The target was a helix-turn-helix transcriptional regulator from Hamadaea.

Target sequence: MAHDDCYGFVSDCRIRAVTELLSHTWDPVVLIALRPGPQRRSTLITAIGDISDKALTESLRRLTDRGLVTRTSESTARNVEYRLTPVGASLVQGPLATIGQWAMDHGDELLEPAAA

Starting binder sequence: SSSSLSKSELAAAFAEIFAEAFKEFLKEEFEEEAEENGSDDTEAIEKELEKQVEEFKKNVRKNIKIWLKAFEILFEEDGDADRFRRRLRRLRS

Computed backbone of the complex, before any changes:
């Protein structure tokens, strides 16, 4: 069985798993980085930029274990790619995309650097 | 010298706004899950929602700079690259 027993009336395992996902620094980032389609590990590291190998490995393992990401093995370990599952894609296309669009529309107003 | 909000202050402000948008999403999800499971205890739903929102806010404050970088990746992939590059140039100049 997974980590905790789910409560039966208000917290579904799926809802709690989504909220716990958002408690990890890199998990939302990795999900968003996979939005364009399947990506190799090296491409994810380059695209994200500030993530360590260890953090990416741990993030991919958690996301795969929770069914949000799947690992597609073509023929060799060099061809391993990660992609969103349908549930993972719905998280990215739904709440994360909505919040991301808001951030891009208003981010200059909130994140503009102080005048030099 | 700072003539506007510091980056830390901006991150905190964004965390509150982001949490409010996320709260609306979670509220609908919790209410639908409760109805599907045969539970309609509004008070219990609200208490669990508040707990999740508070935990979310703490994580947003800690991670917002990293998460906003991820949003750059998201918008570049959506084909809004010209609008996004224009905003980036303003931040860099």
């Amino acid at each position: 069985m997974a980590h905790d027993d789910c409560y039966g009336f208000v917290s579904d395992c799926r809802i709690r798993a989504v909220t716990e996902l958002l408690s990890h620094t890199w998990d939302p980032v990795v999900l968003i980085a996979l939005r364009p389609g399947p990506q190799r590990r090296s491409t994810l590291i380059t695209a994200i930029g500030d993530i360590s190998d260890k953090a990416l490995t741990e993030s991919l393992r958690r996301l795969t274990d929770r069914g949000l990401v799947t690992r597609t093995s073509e023929s060799t370990a060099r061809n391993v790619e990660y992609r969103l599952t349908p549930v993972g894609a719905s998280l990215v296309q739904g709440p994360l995309a909505t919040i991301g669009q808001w951030a891009m529309d208003h981010g200059d107003e909130l994140l503009e650097p102080a005048a030099a | 010298s700072s003539s506007s909000l510091s980056k830390s202050e901006l991150a905190a402000a964004f965390a509150e706004i982001f949490a409010e948008a996320f709260k609306e999403f979670l509220k609908e999800e919790f209410e639908e899950e409760a109805e599907e499971n045969g539970s309609d205890d509004t008070e219990a739903i609200e208490k669990e929602l508040e707990k999740q929102v508070e935990e979310f806010k703490k994580n947003v404050r800690k991670n917002i700079k990293i998460w906003l970088k991820a949003f750059e990746i998201l918008f570049e992939e959506d084909g809004d690259a010209d609008r996004f590059r224009r905003r980036l140039r303003r931040l860099r100049s």

All structures and binding effects described here were computed, not measured.

With I66→V in the binder's third helix, predicted binding held steady. Valine lay against target T25 and W26 just as isoleucine had, suggesting that the extra carbon of isoleucine added little. The starting design remained the parent sequence, the best so far and the basis for the next variant.

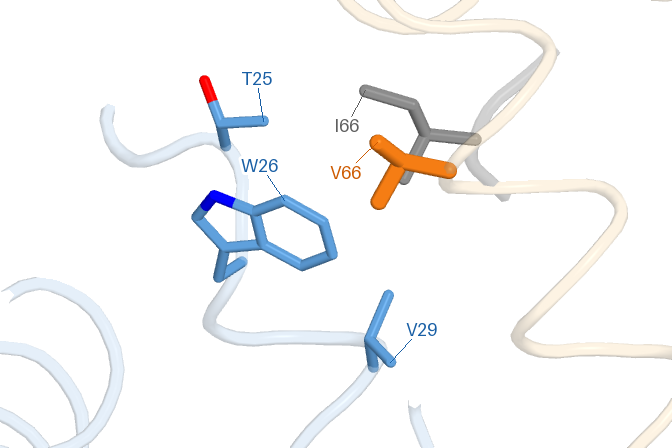
I66→V beside target T25, W26 and V29, with the old side chain in gray, the new one in orange and target residues in blue. Only one of the repeated predictions is pictured each time, with dashes for its possible hydrogen bonds; the text follows the consensus of the predictions, so the two can differ.

The variant carrying I45→R and E48→R probably bound as strongly as the parent sequence. Neither of these second-helix positions had been in lasting contact with the target. In a shifted binding pose, both arginines formed salt bridges with target D12, while R45 also met F9 and hydrogen-bonded to S11, and R48 met Y7. The cost of ordering long, flexible side chains against a loop may have offset these gains. The mutations were not kept.

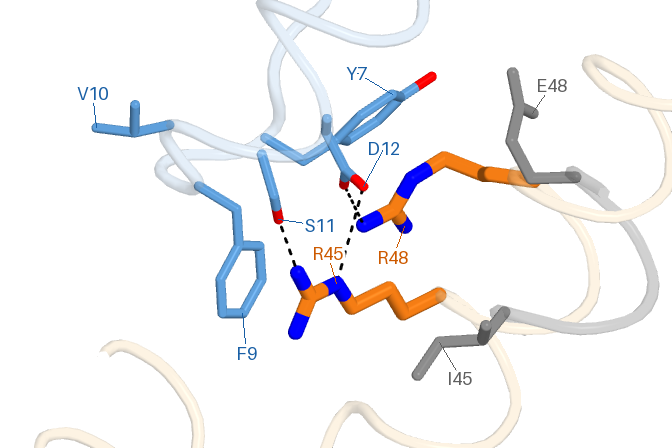
I45→R and E48→R at the target loop containing Y7, F9, V10, S11 and D12.

Variant E48→D was likely on par with the parent sequence in predicted binding. The binder settled differently, and the aspartate lay near target D12, an acid beside an acid, with no apparent net penalty. Since neither charge had made a difference at position 48, it seemed to contribute little, and glutamate stayed.

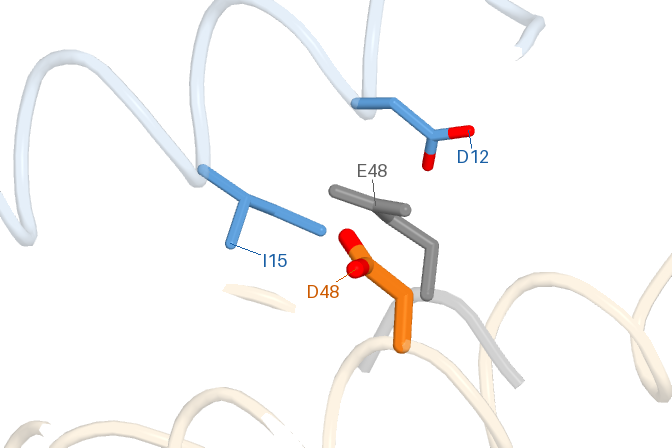
E48→D near target D12 and I15, with the old binder superimposed on the new pose.

When the binder underwent L74→Y and E77→Q in its third helix, the complex was predicted to form more readily. Leucine had touched target I32 and R35; tyrosine kept both, reached A97, and hydrogen-bonded to R35 through both side chain and backbone. Glutamate had only rested against target P36, whereas glutamine also bonded to R35 and the backbone of I32. An amide can donate a hydrogen bond to a backbone carbonyl, which a carboxylate cannot. The pose adjusted as well, bringing binder W67 against target L96. The gain belonged to the pair, and this variant became the parent sequence.

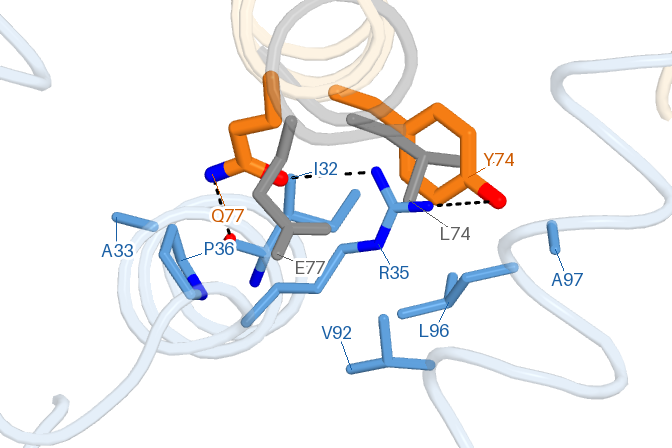
L74→Y and E77→Q among target I32, A33, R35, P36, V92, L96 and A97.

With Y74→F, computed binding was essentially unchanged. Phenylalanine retained the contacts with target I32, R35 and A97 and the backbone hydrogen bond, losing only the side-chain bond to R35. The hydroxyl therefore appeared dispensable, and whatever this side chain contributed probably came from its ring. Tyrosine was retained.

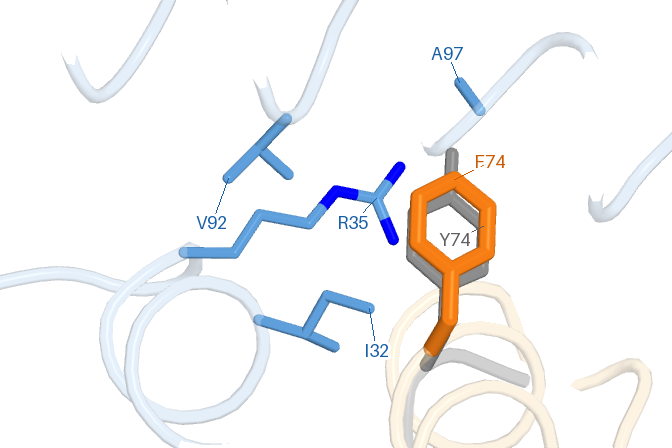
Y74→F beside target I32, R35, V92 and A97.

The L26→Q variant probably bound as well as the parent sequence. Glutamine at this first-helix position leaned on target I15, as leucine had. Its methylene groups may have supplied enough nonpolar surface for so modest a contact. The mutation was not carried forward.

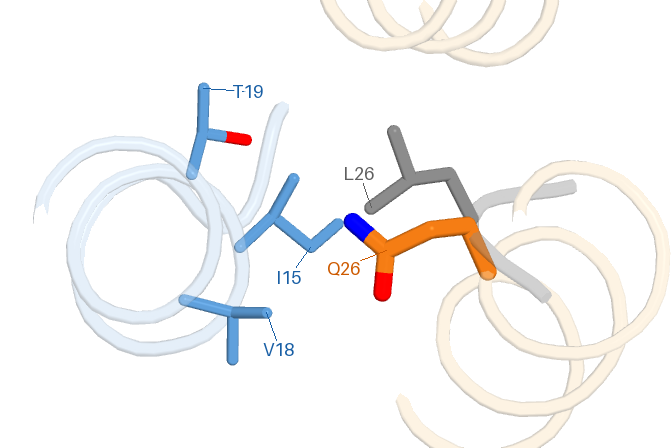
L26→Q near target I15, V18 and T19.

A variant combining A21→S and F71→Y was likely level with the parent sequence in predicted affinity. In the first helix, alanine had touched target I99, while serine touched W102 instead. In the third, tyrosine stayed against target L96 and G100 and added a hydrogen bond to the L96 backbone, but gave up the contact with I99. Polar gains and nonpolar losses may have balanced, and neither mutation was kept.

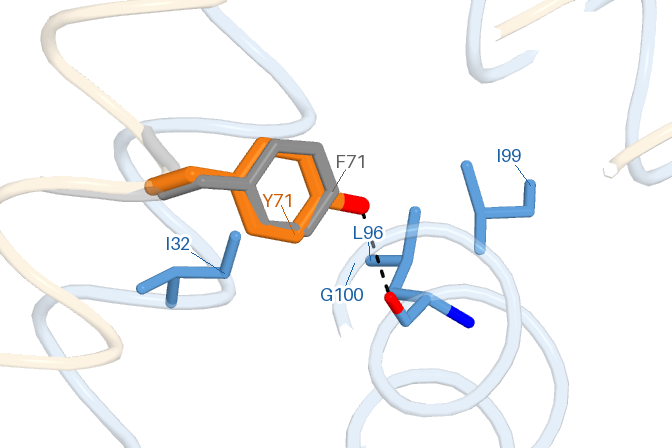
F71→Y among target I32, L96, I99 and G100.

Once the binder carried I66→L and I73→T, its complex was expected to form less readily. Leucine preserved the contacts with target T25 and W26 and added V29. Threonine, however, only grazed target I32, where isoleucine had lain against both I32 and I48. Binder K69 and Q77 also lost their hydrogen bonds to the target backbone. The smaller, more polar residue at 73 was the more plausible cause, although it was not tested alone. Both mutations were discarded.

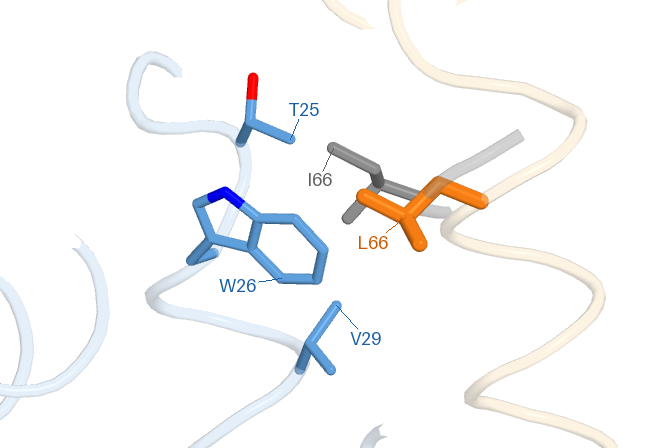
I66→L beside target T25, W26 and V29.

With A21→G, predicted binding improved. Glycine gave up alanine's contact with target I99 and only skimmed T98, I99 and W102, but its neighbors gained: binder I17 met target A103, E20 met W102, and F22 met I99. Removing the methyl group may have let the first helix sit closer, outweighing glycine's usual cost to helix stability. Each of those contacts had also appeared in variants that brought no gain, so they did not fully explain the result. This became the parent sequence.

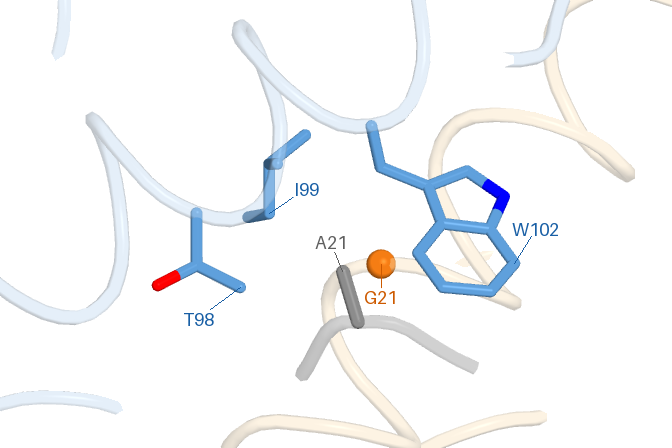
A21→G facing target T98, I99 and W102.

The variant with F22→L and R90→L probably bound about as tightly as the parent sequence. In the first helix, leucine still reached target L22 and I99 but no longer V18. In the fourth, a salt bridge with target E112 was exchanged for a nonpolar contact with L111. Both substitutions appeared tolerable, unless their effects cancelled, and neither was adopted.

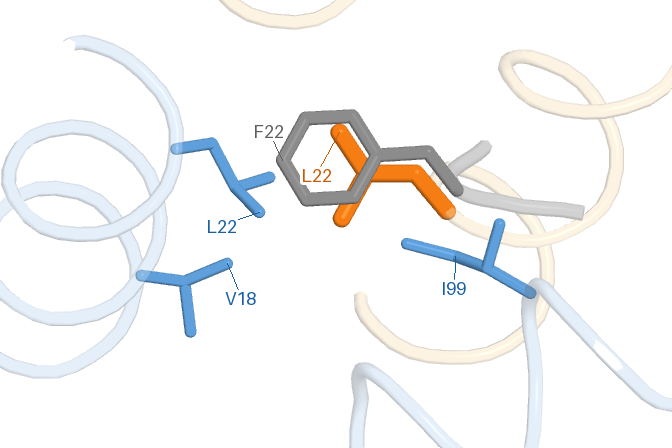
F22→L beside target V18, L22 and I99.

Variant F18→L likely matched the parent sequence in computed binding. Phenylalanine had spanned target I99 and A103 from the first helix, and leucine held only I99. A smaller hydrophobic residue evidently sufficed here, but it offered no advantage, and phenylalanine stayed.

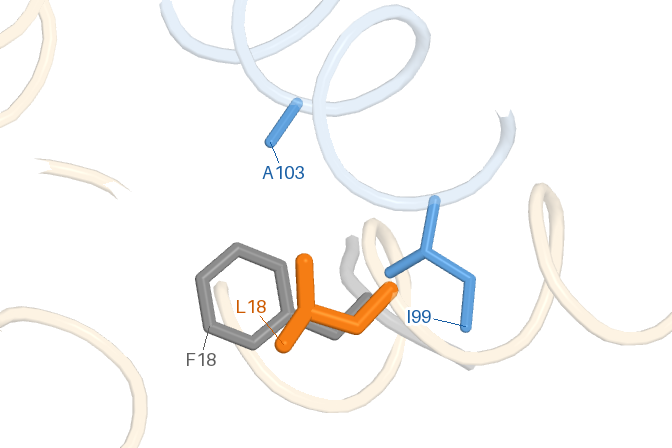
F18→L next to target I99 and A103.

When D41→H and F56→H were introduced, the complex was predicted to form less readily. H41, in a binder loop, picked up a contact with target F9 that aspartate had lacked. In the second helix, H56 left target L22 and I99, which phenylalanine had covered, for S23 and a hydrogen bond to the T19 backbone. Binder I17 and F18 also lost touch with target A103. A polar ring was probably a poor substitute on this hydrophobic patch, though the two mutations were not separated. Neither was kept.

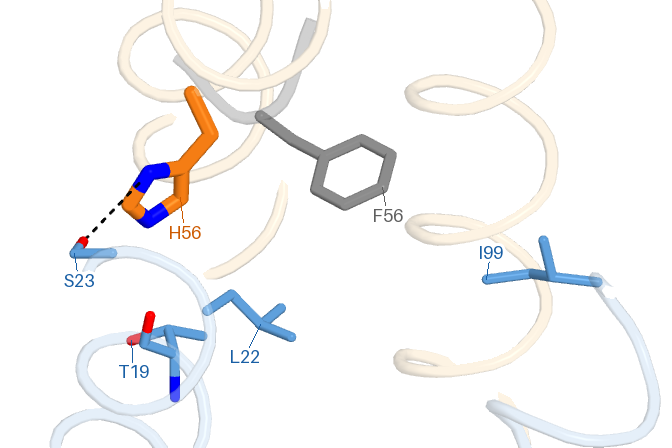
F56→H among target T19, L22, S23 and I99.

With F25→I in the first helix, modelled binding weakened. Phenylalanine had stretched across target V18, G94 and P95; isoleucine kept P95 and touched T98 but lost the other two. Glycine and proline present a shallow surface that suits a flat ring, and a compact, branched side chain probably covered it less well. The parent sequence stood.

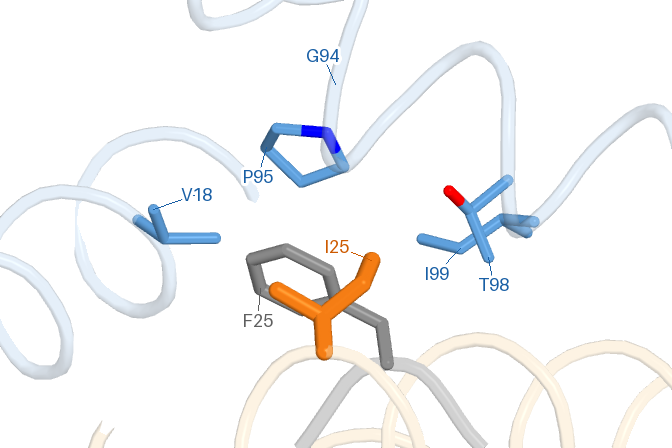
F25→I near target V18, G94, P95, T98 and I99.

The variant with Y74→L and Q77→E, which restored both starting residues, probably bound far less strongly. The binder moved, and leucine lay among target I32, A33, A47 and I48, away from R35 and A97. Glutamate merely brushed A47. The hydrogen bonds from these positions to R35 and the I32 backbone vanished, and the first helix lost contacts with target I99, W102 and A103. The pair thus seemed to help seat the whole binder, and Y74 and Q77 were retained.

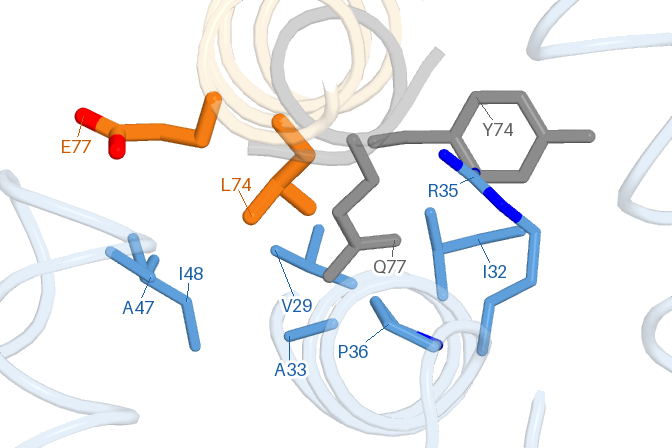
Y74→L and Q77→E with target V29, I32, A33, R35, P36, A47 and I48.

A variant combining I66→N and F71→A was likely much looser than the parent sequence in predicted binding. Asparagine hydrogen-bonded to the backbone of target T25 but lost W26. Alanine scarcely reached G100, vacating the space that phenylalanine had filled among target I32, L96, I99 and G100. That cavity was a plausible source of the large loss, although the polar residue at 66 may have shared in it. Both mutations were dropped.

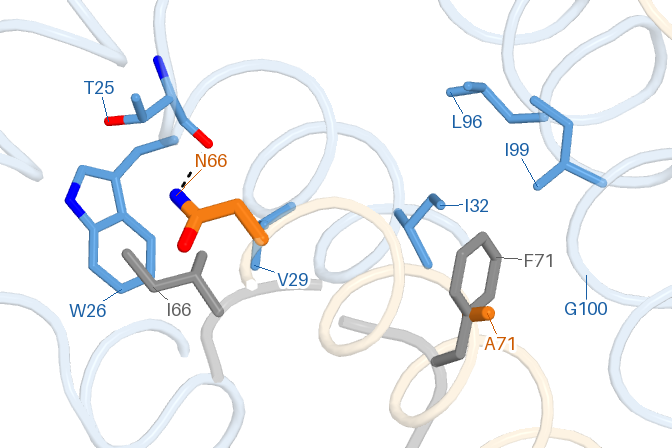
I66→N and F71→A with target T25, W26, V29, I32, L96, I99 and G100.

When the binder took F18→L together with F84→Y, the complex was expected to form as readily as before. Leucine again kept target I99 and lost A103. In the fourth helix, tyrosine made only a glancing contact with target M104, against which phenylalanine had rested. Since F18→L alone had been neutral, the loosened contact at 84 appeared to matter little. The parent sequence was unchanged.

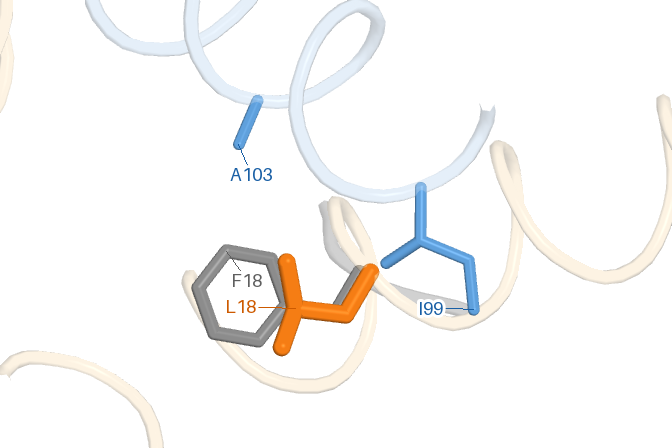
F18→L, from the double variant, beside target I99 and A103.

With E20→P and F25→W in the first helix, predicted binding improved. Proline lay against target W102, as glutamate had, offering a nonpolar ring to the indole, although proline commonly strains a helix. Tryptophan kept target V18, G94 and P95 and extended to T98. Its broader coverage fitted the earlier loss with isoleucine, but neither mutation was tested alone. Both were kept.

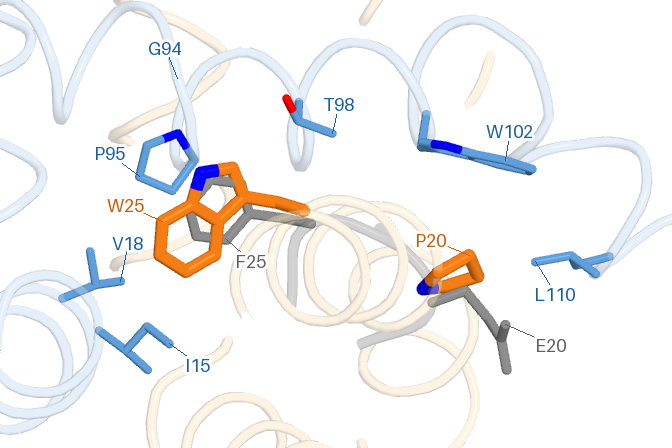
E20→P and F25→W with target I15, V18, G94, P95, T98, W102 and L110.

This variant was the best overall. It carried E20→P, A21→G, F25→W, L74→Y and E77→Q, had a confidently modelled interface, and was predicted to bind far better than the starting design.

Final binder sequence: SSSSLSKSELAAAFAEIFAPGFKEWLKEEFEEEAEENGSDDTEAIEKELEKQVEEFKKNVRKNIKIWLKAFEIYFEQDGDADRFRRRLRRLRS

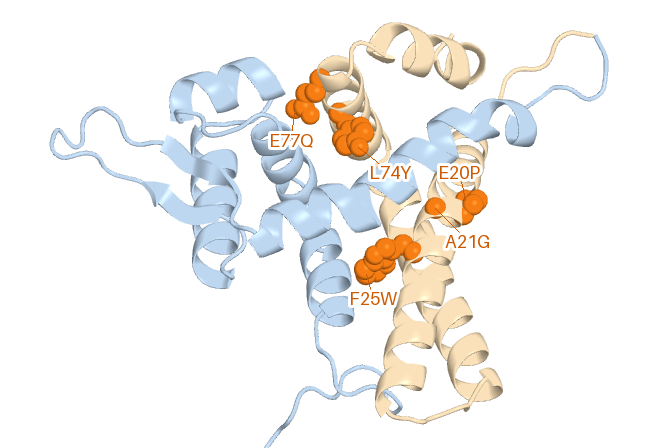
The whole final complex, with the target in pale blue, the binder in pale orange and side chains that differ from the start as orange spheres.

The predictions favored a largely hydrophobic interface with well-placed hydrogen bonds around target R35. In the binder's third helix, they favored an aromatic residue at 74, either tyrosine or phenylalanine, paired with glutamine at 77 to engage R35 and the I32 backbone. In the first helix, they favored glycine at 21, opposite target I99 and W102, and a broad aromatic ring at 25 over G94 and P95, best of all tryptophan accompanied by proline at 20. Evidence from paired mutations also supported keeping an aromatic ring at 71 against target L96 and G100, phenylalanine at 56 against L22 and I99, isoleucine at 73 against I32 and I48, and a nonpolar residue at 66 beside W26.

Binder positions 18, 22, 26, 45, 48, 84 and 90 tolerated the substitutions tried, and new salt bridges to target D12 brought no predicted gain. The changes to avoid were isoleucine at 25, the combination of leucine at 74 with glutamate at 77, and smaller or more polar residues at the main hydrophobic contacts, even when they added a hydrogen bond.